Mutating a nanobody at its interface with an ORF6N domain protein

The target was an ORF6N domain-containing protein from Mucilaginibacter, with this sequence: MPSPQTLINLLTGKVFKIRGQVVVFDFDAAALYEVNIAVLHKAVTKHSQRFPNDFMFWLTPEEWQEIAEQISPGLSKTKLLPPLAFTNGGLFMLSSVLKGPRAAQVSVLIIESLFSYKKIIDTNR

The binder was a nanobody (VHH), which began as: QVQLVETGGGLVQPGGSLRLSCTASGFTVGKYLMNWVRQAPGKGLEWLSGIQWGDGVTYYADSVKGRFTISRDNAKNTLYLQMNSLQPDDTAVYFCAKSGDGGYYGDSVLDDIDYWGQGTQVTVSS

Predicted starting complex, target first:
């Protein structure tokens, strides 16, 4: 069953909280959608109207410095610039701008996760 | 055609300031990571600063942080570099540079640059 557990497993260790938002970084979003990051960035810039600030934002160097050290020591000192972060809405919106059956598959996984998340929330409150 | 034209270089005394401009054509600066890079005499390329597409988060190399400020004016399709507290070792040719799509995930920021301006000479001399 392509279940919320499958999306949770694919995103284990790849979810962060920044500016009060739960986010997935662009390199992990690209891996999830099975595209290279250049394809992901090109799709987002081509369809920028679909990605308001509540859907995605660039990390500042200060935000990245702390988070990168949590991921891997020394990562913040590499030549890599801070990543683009996607919220839940942004992560789902990627399915509308990326091509192919993987994008459809991921959109289903996200929607199934949302229904299971709501079910969990409803039983707890 | 993509074109980048730098202006604002020149001769300045130590401690002085300059503002470089880069007018872009053939693309929209606000949709790409835009960079300033310099090459001092007899040296390799040194990435200095970048401004991201979208919300415009800025980055600086340690060598210029606090002295240089990158900005852009999307209405004029123009990138700027404000350079303060200039010293003789800031003497270089300064390039405006456009990163390609997904451009920060190469081996370095410089590897992802797909278009360069011609450069403008900045000379800091007493």
């Amino acid at each position: 069953m392509p279940s919320p557990q499958t999306l949770i497993n694919l995103l284990t260790g790849k979810v962060f909280k920044i500016r009060g938002q739960v986010v997935v970084f662009d390199f992990d979003a690209a891996a999830l959608y099975e595209v290279n990051i250049a394809v992901l960035h090109k799709a987002v810039t081509k369809h920028s109207q679909r990605f308001p600030n509540d859907f995605m934002f660039w990390l500042t160097p200060e935000e990245w410095q702390e988070i990168a050290e949590q991921i891997s020591p020394g990562l913040s000192k590499t030549k890599l610039l801070p990543p683009l972060a996607f919220t839940n809405g942004g992560l789902f919106m990627l399915s509308s701008v990326l091509k192919g059956p993987r994008a459809a598959q991921v959109s289903v996984l996200i929607i199934e996760s949302l229904f299971s998340y709501k079910k969990i929330i409803d039983t707890n409150r | 055609q993509v074109q980048l034209v730098e202006t604002g270089g020149g001769l300045v005394q130590p401690g002085g300031s300059l503002r470089l401009s880069c007018t872009a054509s053939g693309f929209t600066v606000g949709k790409y990571l835009m960079n300033w890079v310099r090459q001092a005499p007899g040296k390799g390329l040194e990435w200095l600063s970048g401004i991201q597409w979208g919300d415009g988060v800025t980055y600086y190399a340690d060598s210029v942080k606090g002295r240089f400020t990158i900005s852009r004016d999307n209405a004029k399709n123009t990138l700027y570099l404000q350079m303060n507290s200039l010293q003789p070792d800031d003497t270089a040719v300064y390039f405006c540079a456009k990163s390609g799509d997904g451009g920060y995930y190469g081996d370095s920021v410089l590897d992802d640059i797909d278009y360069w301006g011609q450069g403008t000479q900045v000379t800091v001399s007493s």

The site on the target combined a helical face (Ile37, Ala38, His41, Lys42, Val44, Thr45), a strand bearing Trp58, and a largely nonpolar loop from Lys79 to Pro83. Numbering ran sequentially along each chain, without an antibody scheme, and all mutations were in the binder. Every structure and outcome here was computed, and none was verified by experiment.

The first variant was p.Gly102Tyr + p.Tyr105Ser, in CDR3. Gly102 had grazed the target helix, while Tyr105 had hydrogen-bonded to target Asp26 and lain against target Phe27, Ile37 and Leu80. With both mutations, the binder was predicted to bind about equally well, and the start remained the working design. Tyr102 met target Ala38, Ser105 held no lasting contact, and binder Tyr104 left target Leu81, so a gain may have offset the losses.

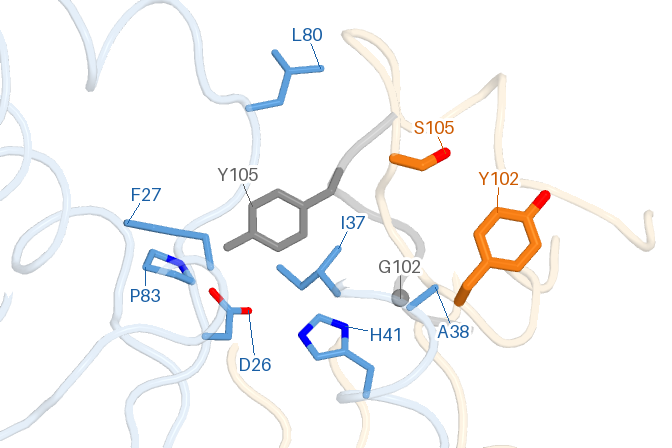
The p.Gly102Tyr + p.Tyr105Ser pair near target Asp26, Phe27 and Ala38, with old side chains gray, new ones orange and target residues blue. These views use one predicted model apiece and draw its polar contacts as dashes; the text follows the consensus of the predictions, so the two can differ.

In p.Val57Phe + p.Tyr105His, the same tyrosine changed along with CDR2 Val57, which had rested on target Trp58. The verdict was a large predicted loss. The binder could not be placed reliably, so neither mutation could be singled out.

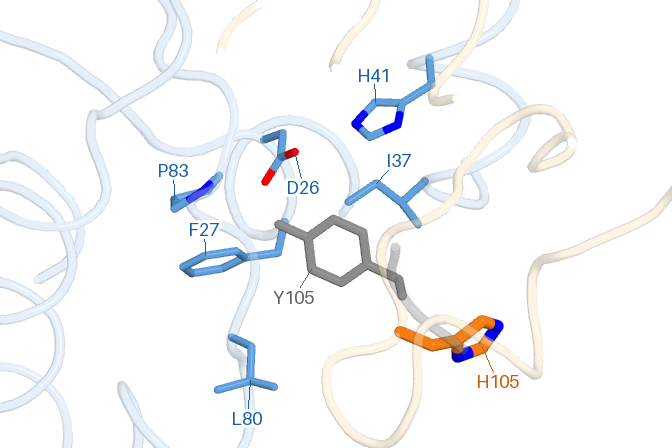
The p.Tyr105His mutation near target Asp26, Phe27 and Ile37.

The mutation p.Tyr59Trp enlarged a CDR2 ring that lay against target Pro61, Leu81 and Pro82. Modelled engagement of the target was reduced. Tryptophan kept those partners, but binder Tyr105 lost target Phe27, perhaps because the larger ring shifted the binder.

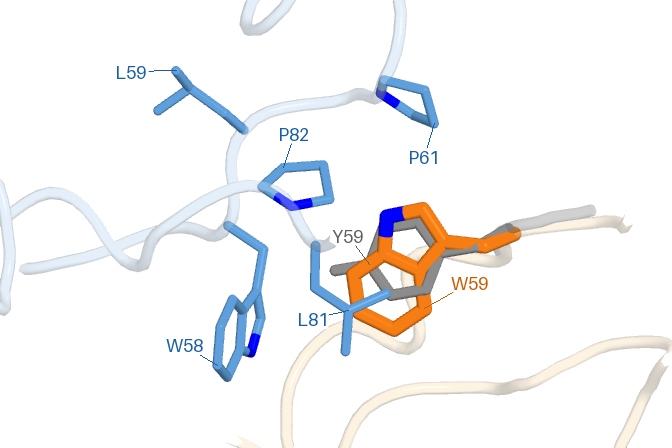
The p.Tyr59Trp mutation beside target Pro61, Leu81 and Pro82.

Next, p.Gly106Lys replaced a CDR3 glycine that only brushed target Leu80. With this change the binder was expected to bind better, and it became the working design. Lysine also merely brushed that leucine, and binder Tyr104 lost target Leu81, so the contacts did not explain the gain. Replacing a flexible glycine may have altered the loop's shape.

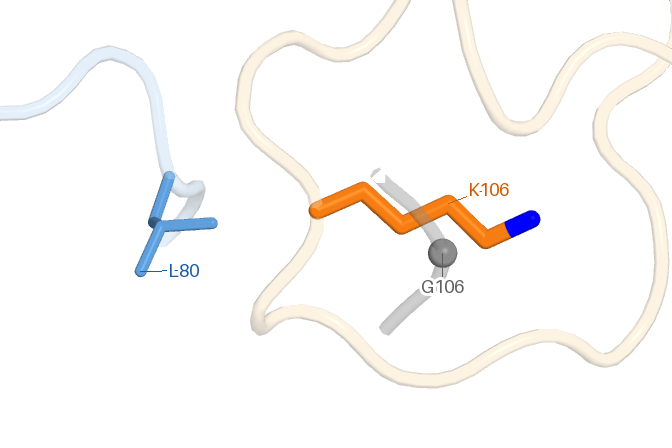
The p.Gly106Lys mutation beside target Leu80.

The variant p.Leu33Ile + p.Tyr105Val changed CDR1 Leu33, which touched target Leu81, and Tyr105, which now leaned on target Phe27. The computed verdict was a heavy loss. No dependable bound arrangement emerged. Both new side chains branch close to the backbone and might have fitted poorly, but their effects were not separable.

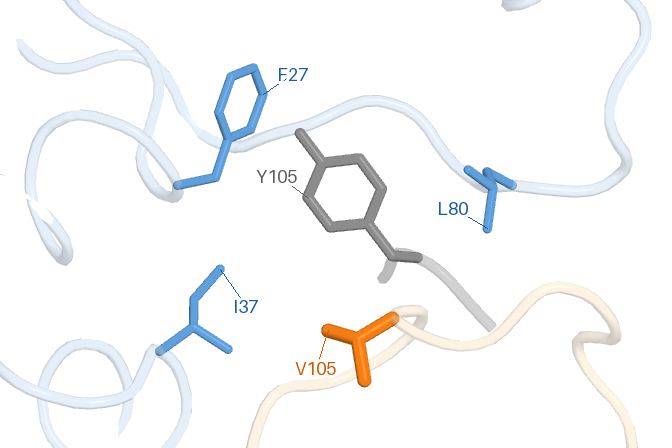
The p.Tyr105Val mutation, overlaid on the earlier pose, near target Phe27, Ile37 and Leu80.

In p.Tyr104Trp + p.Tyr105Trp, the old CDR3 rings had touched target Ile37 and Phe27, respectively. Predicted engagement fell below that of the working design. Trp104 reached target Ile37, Leu81 and Pro83, while Trp105 lay on target Leu80. The bulkier rings thus found new neighbors, apparently without fitting better.

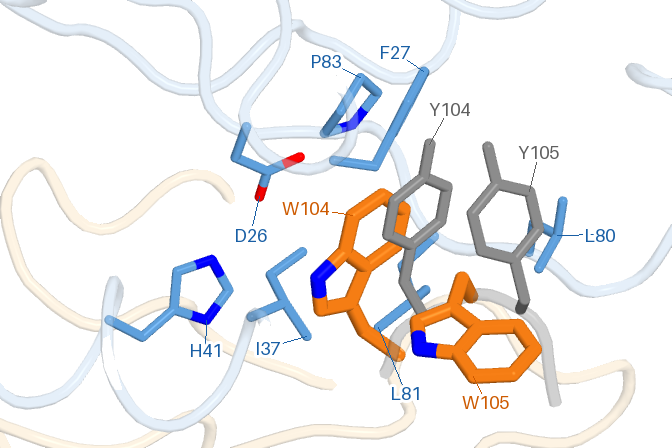
The p.Tyr104Trp + p.Tyr105Trp pair among target Phe27, Ile37, Leu80, Leu81 and Pro83.

The mutation p.Asp101Tyr replaced a CDR3 aspartate that touched target Ala38 and formed a salt bridge with target Lys42. Once it was made, the binder was predicted to bind better, and the change was carried forward. Tyr101 spread across target Ala38, His41, Lys42 and Thr45 and hydrogen-bonded to the threonine. Covering the helix probably outweighed the charge pair, since water weakens exposed salt bridges. Elsewhere, binder Tyr104 gained a backbone hydrogen bond with target Leu81, binder Leu33 lost that leucine, and binder Tyr105 moved from target Phe27 to target Lys79 and Leu80.

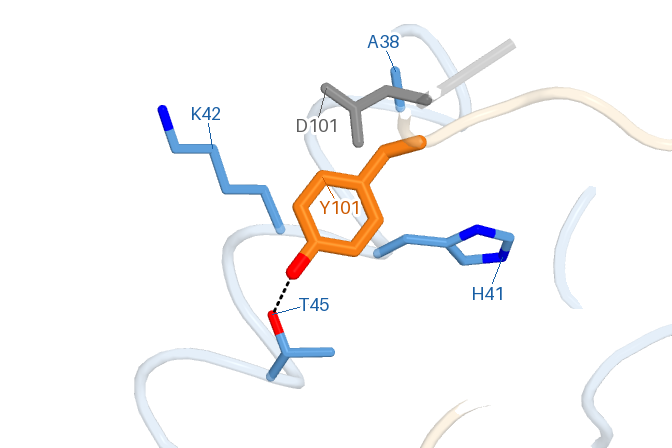
The p.Asp101Tyr mutation against target Ala38, His41, Lys42 and Thr45.

In CDR2, p.Gln52Phe replaced a glutamine lying against target Trp58. The verdict was a large predicted loss. The model found no trustworthy placement, possibly because a rigid ring could not fit where the slimmer glutamine had.

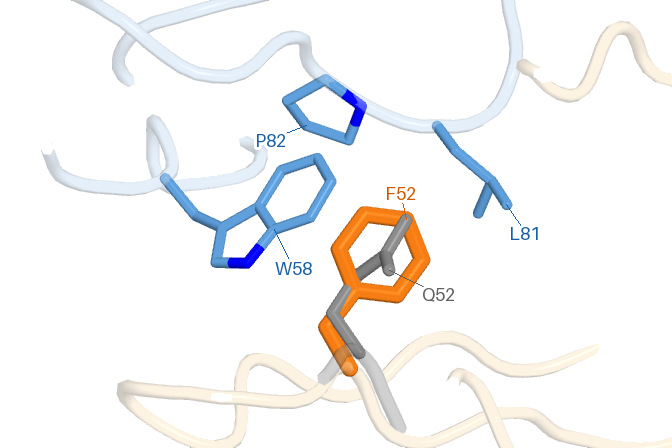
The p.Gln52Phe mutation near target Trp58, Leu81 and Pro82.

Its neighbor changed in p.Trp53Ile. Trp53 had contacted target His41, Val44, Thr45, Trp58 and Leu84, with a backbone hydrogen bond to target Trp58. Modelled engagement was sharply reduced. Ile53 scarcely reached target Trp58, binder Asp55 lost its hold on that residue, and binder Tyr101 lost its hydrogen bond. New contacts from binder Tyr32, Gln52 and Val57 seemingly could not replace a ring spanning helix and strand.

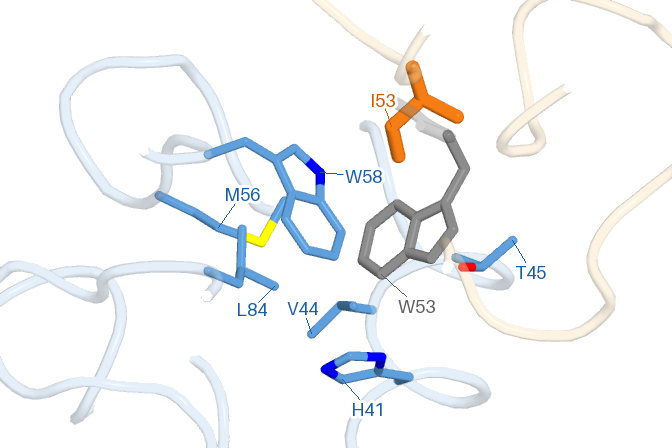
The p.Trp53Ile mutation among target His41, Val44, Thr45 and Trp58.

The variant p.Trp53Val put a still smaller residue among the same partners. With valine there, the binder was expected to bind far worse. It only grazed target Trp58, and binder Asp55 again let go, although binder Val57 picked up target Thr60. Short, branched side chains appeared unable to fill this space.

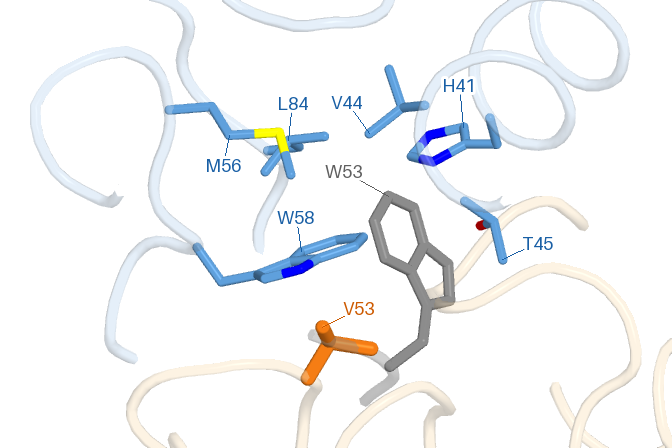
The p.Trp53Val mutation among target His41, Val44, Trp58 and Leu84.

The mutation p.Tyr101Thr removed the ring covering target Ala38, His41, Lys42 and Thr45. The computed verdict was a large loss. Threonine made only glancing contact with target Ala38, suggesting that a hydroxyl was of little use without tyrosine's reach.

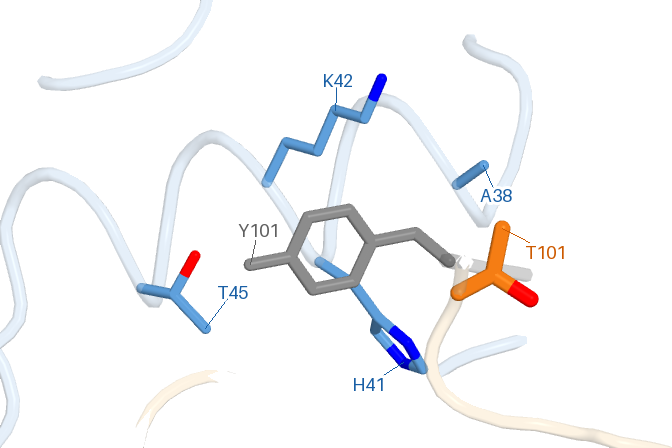
The p.Tyr101Thr mutation beside target Ala38, His41, Lys42 and Thr45.

Then p.Tyr104Trp was made alone, where tyrosine touched target Ile37 and Leu80 and shared a backbone hydrogen bond with target Leu81. Predicted engagement was reduced. Tryptophan kept the backbone bond but lost both packing partners, which likely cost more than binder Lys106 gained by meeting target Lys79.

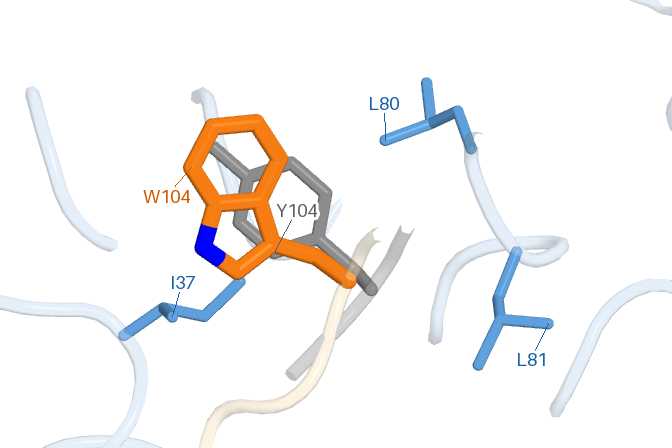
The p.Tyr104Trp mutation near target Ile37, Leu80 and Leu81.

In p.Tyr101Pro + p.Gly102Ser, the helix-covering tyrosine changed together with the glycine that skimmed target Ile37, Ala38 and His41. With both replaced, the binder was predicted to bind worse. Pro101 held only target Lys42, Ser102 added no firm contact, and CDR3 lost backbone hydrogen bonds to target Lys79 and Leu81. Reduced helix coverage and a reshaped loop were both plausible causes.

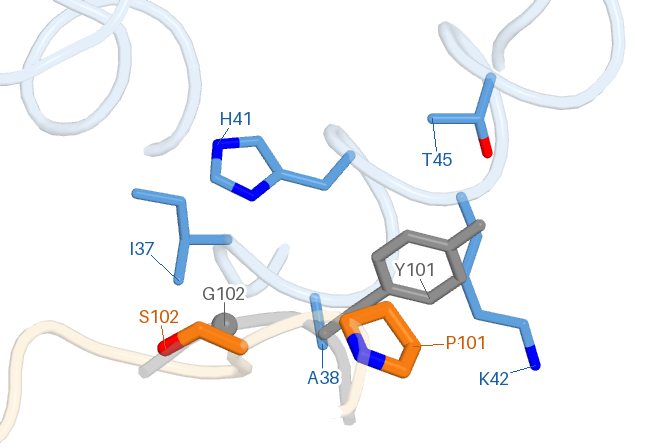
The p.Tyr101Pro + p.Gly102Ser pair along target Ile37, Ala38, His41 and Lys42.

The variant p.Trp53Tyr + p.Tyr105Leu altered the tryptophan between the target's helix and strand, and the tyrosine then on target Lys79 and Leu80. The verdict was a predicted gain, and this became the working design. Tyr53 kept the tryptophan's contacts except target Leu84 and added a hydrogen bond to target His41, while Leu105 settled on target Ile37. Binder Leu33 and Trp47 regained target Leu81, and binder Tyr59 bonded to the backbone of target Leu59, although binder Tyr104 and Lys106 lost their backbone bonds. A hydroxyl-bearing ring may have suited the histidine, and leucine the nonpolar isoleucine, but the credit belonged to the pair.

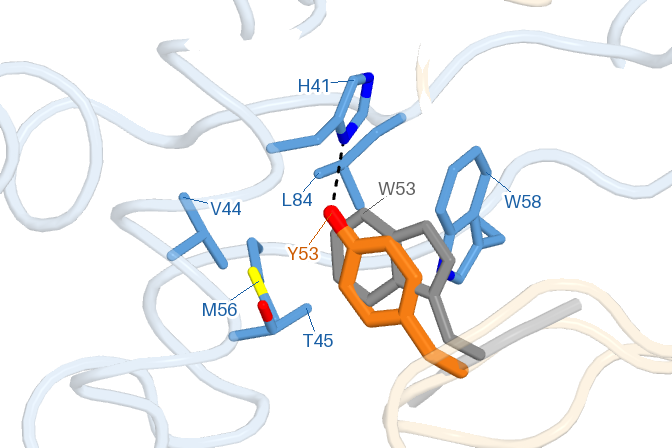
The p.Trp53Tyr mutation among target His41, Val44, Thr45 and Trp58.

In p.Gln52Lys + p.Gly103Lys, lysines replaced the glutamine on target Trp58 and a CDR3 glycine just reaching target Leu80. Modelled engagement dropped steeply. No reliable complex was obtained, so crowding or charge near nonpolar surfaces remained conjecture.

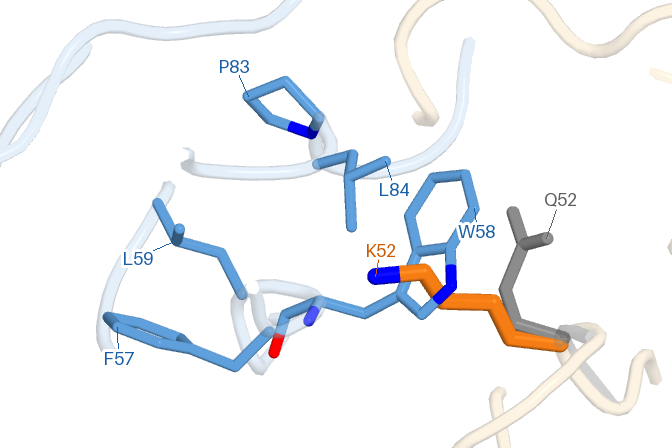
The p.Gln52Lys mutation, overlaid on the earlier pose, near target Phe57, Trp58 and Leu59.

The variant p.Tyr59Arg + p.Gly103Tyr changed that glycine and the tyrosine that bonded to target Leu59 and lay on target Pro61, Leu81 and Pro82. With these mutations, the binder was expected to bind far worse. Its position was too uncertain to assign contacts. Losing the ring against the prolines, adding bulk at binder position 103, or both could have been responsible.

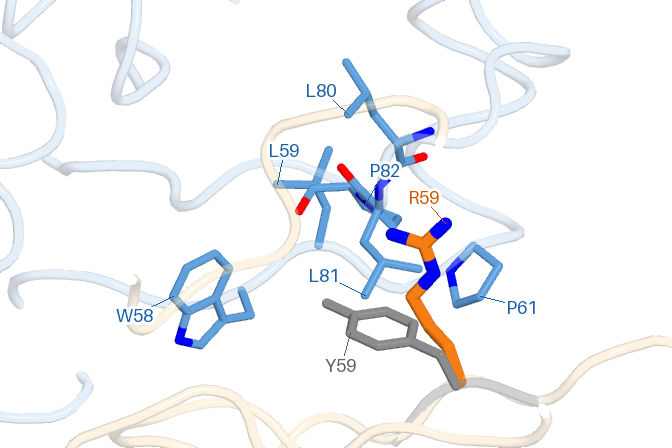
The p.Tyr59Arg mutation, overlaid on the earlier pose, near target Pro61, Leu81 and Pro82.

The best design carried p.Trp53Tyr + p.Asp101Tyr + p.Tyr105Leu + p.Gly106Lys. It had a confidently modelled interface and was predicted to bind far better than the start. Its sequence was: QVQLVETGGGLVQPGGSLRLSCTASGFTVGKYLMNWVRQAPGKGLEWLSGIQYGDGVTYYADSVKGRFTISRDNAKNTLYLQMNSLQPDDTAVYFCAKSGYGGYLKDSVLDDIDYWGQGTQVTVSS

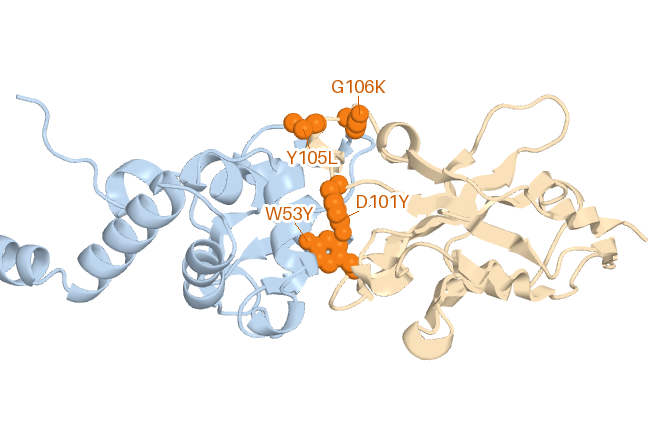
The whole final complex, with the target pale blue, the binder pale orange and side chains differing from the start as orange spheres.

Overall, the predictions favored aromatic rings at two binder positions: 53, spanning target His41 and Trp58, and 101, where tyrosine covered the helix and bonded to target Thr45. Binder Gln52, Asp55 and Val57 surrounded target Trp58, while binder Leu33, Trp47, Tyr59 and Val109 gathered around target Leu81. Within the binder, tyrosine was preferred to tryptophan at 59 and 104, lysine to glycine at 106, and leucine served at 105 alongside Tyr53. The predictions disfavored short, branched side chains at 53 and 101 and phenylalanine at 52. Less certainly, because they arose only in pairs, lysine at 52, arginine at 59 and bulky replacements for Gly103 were also changes to avoid.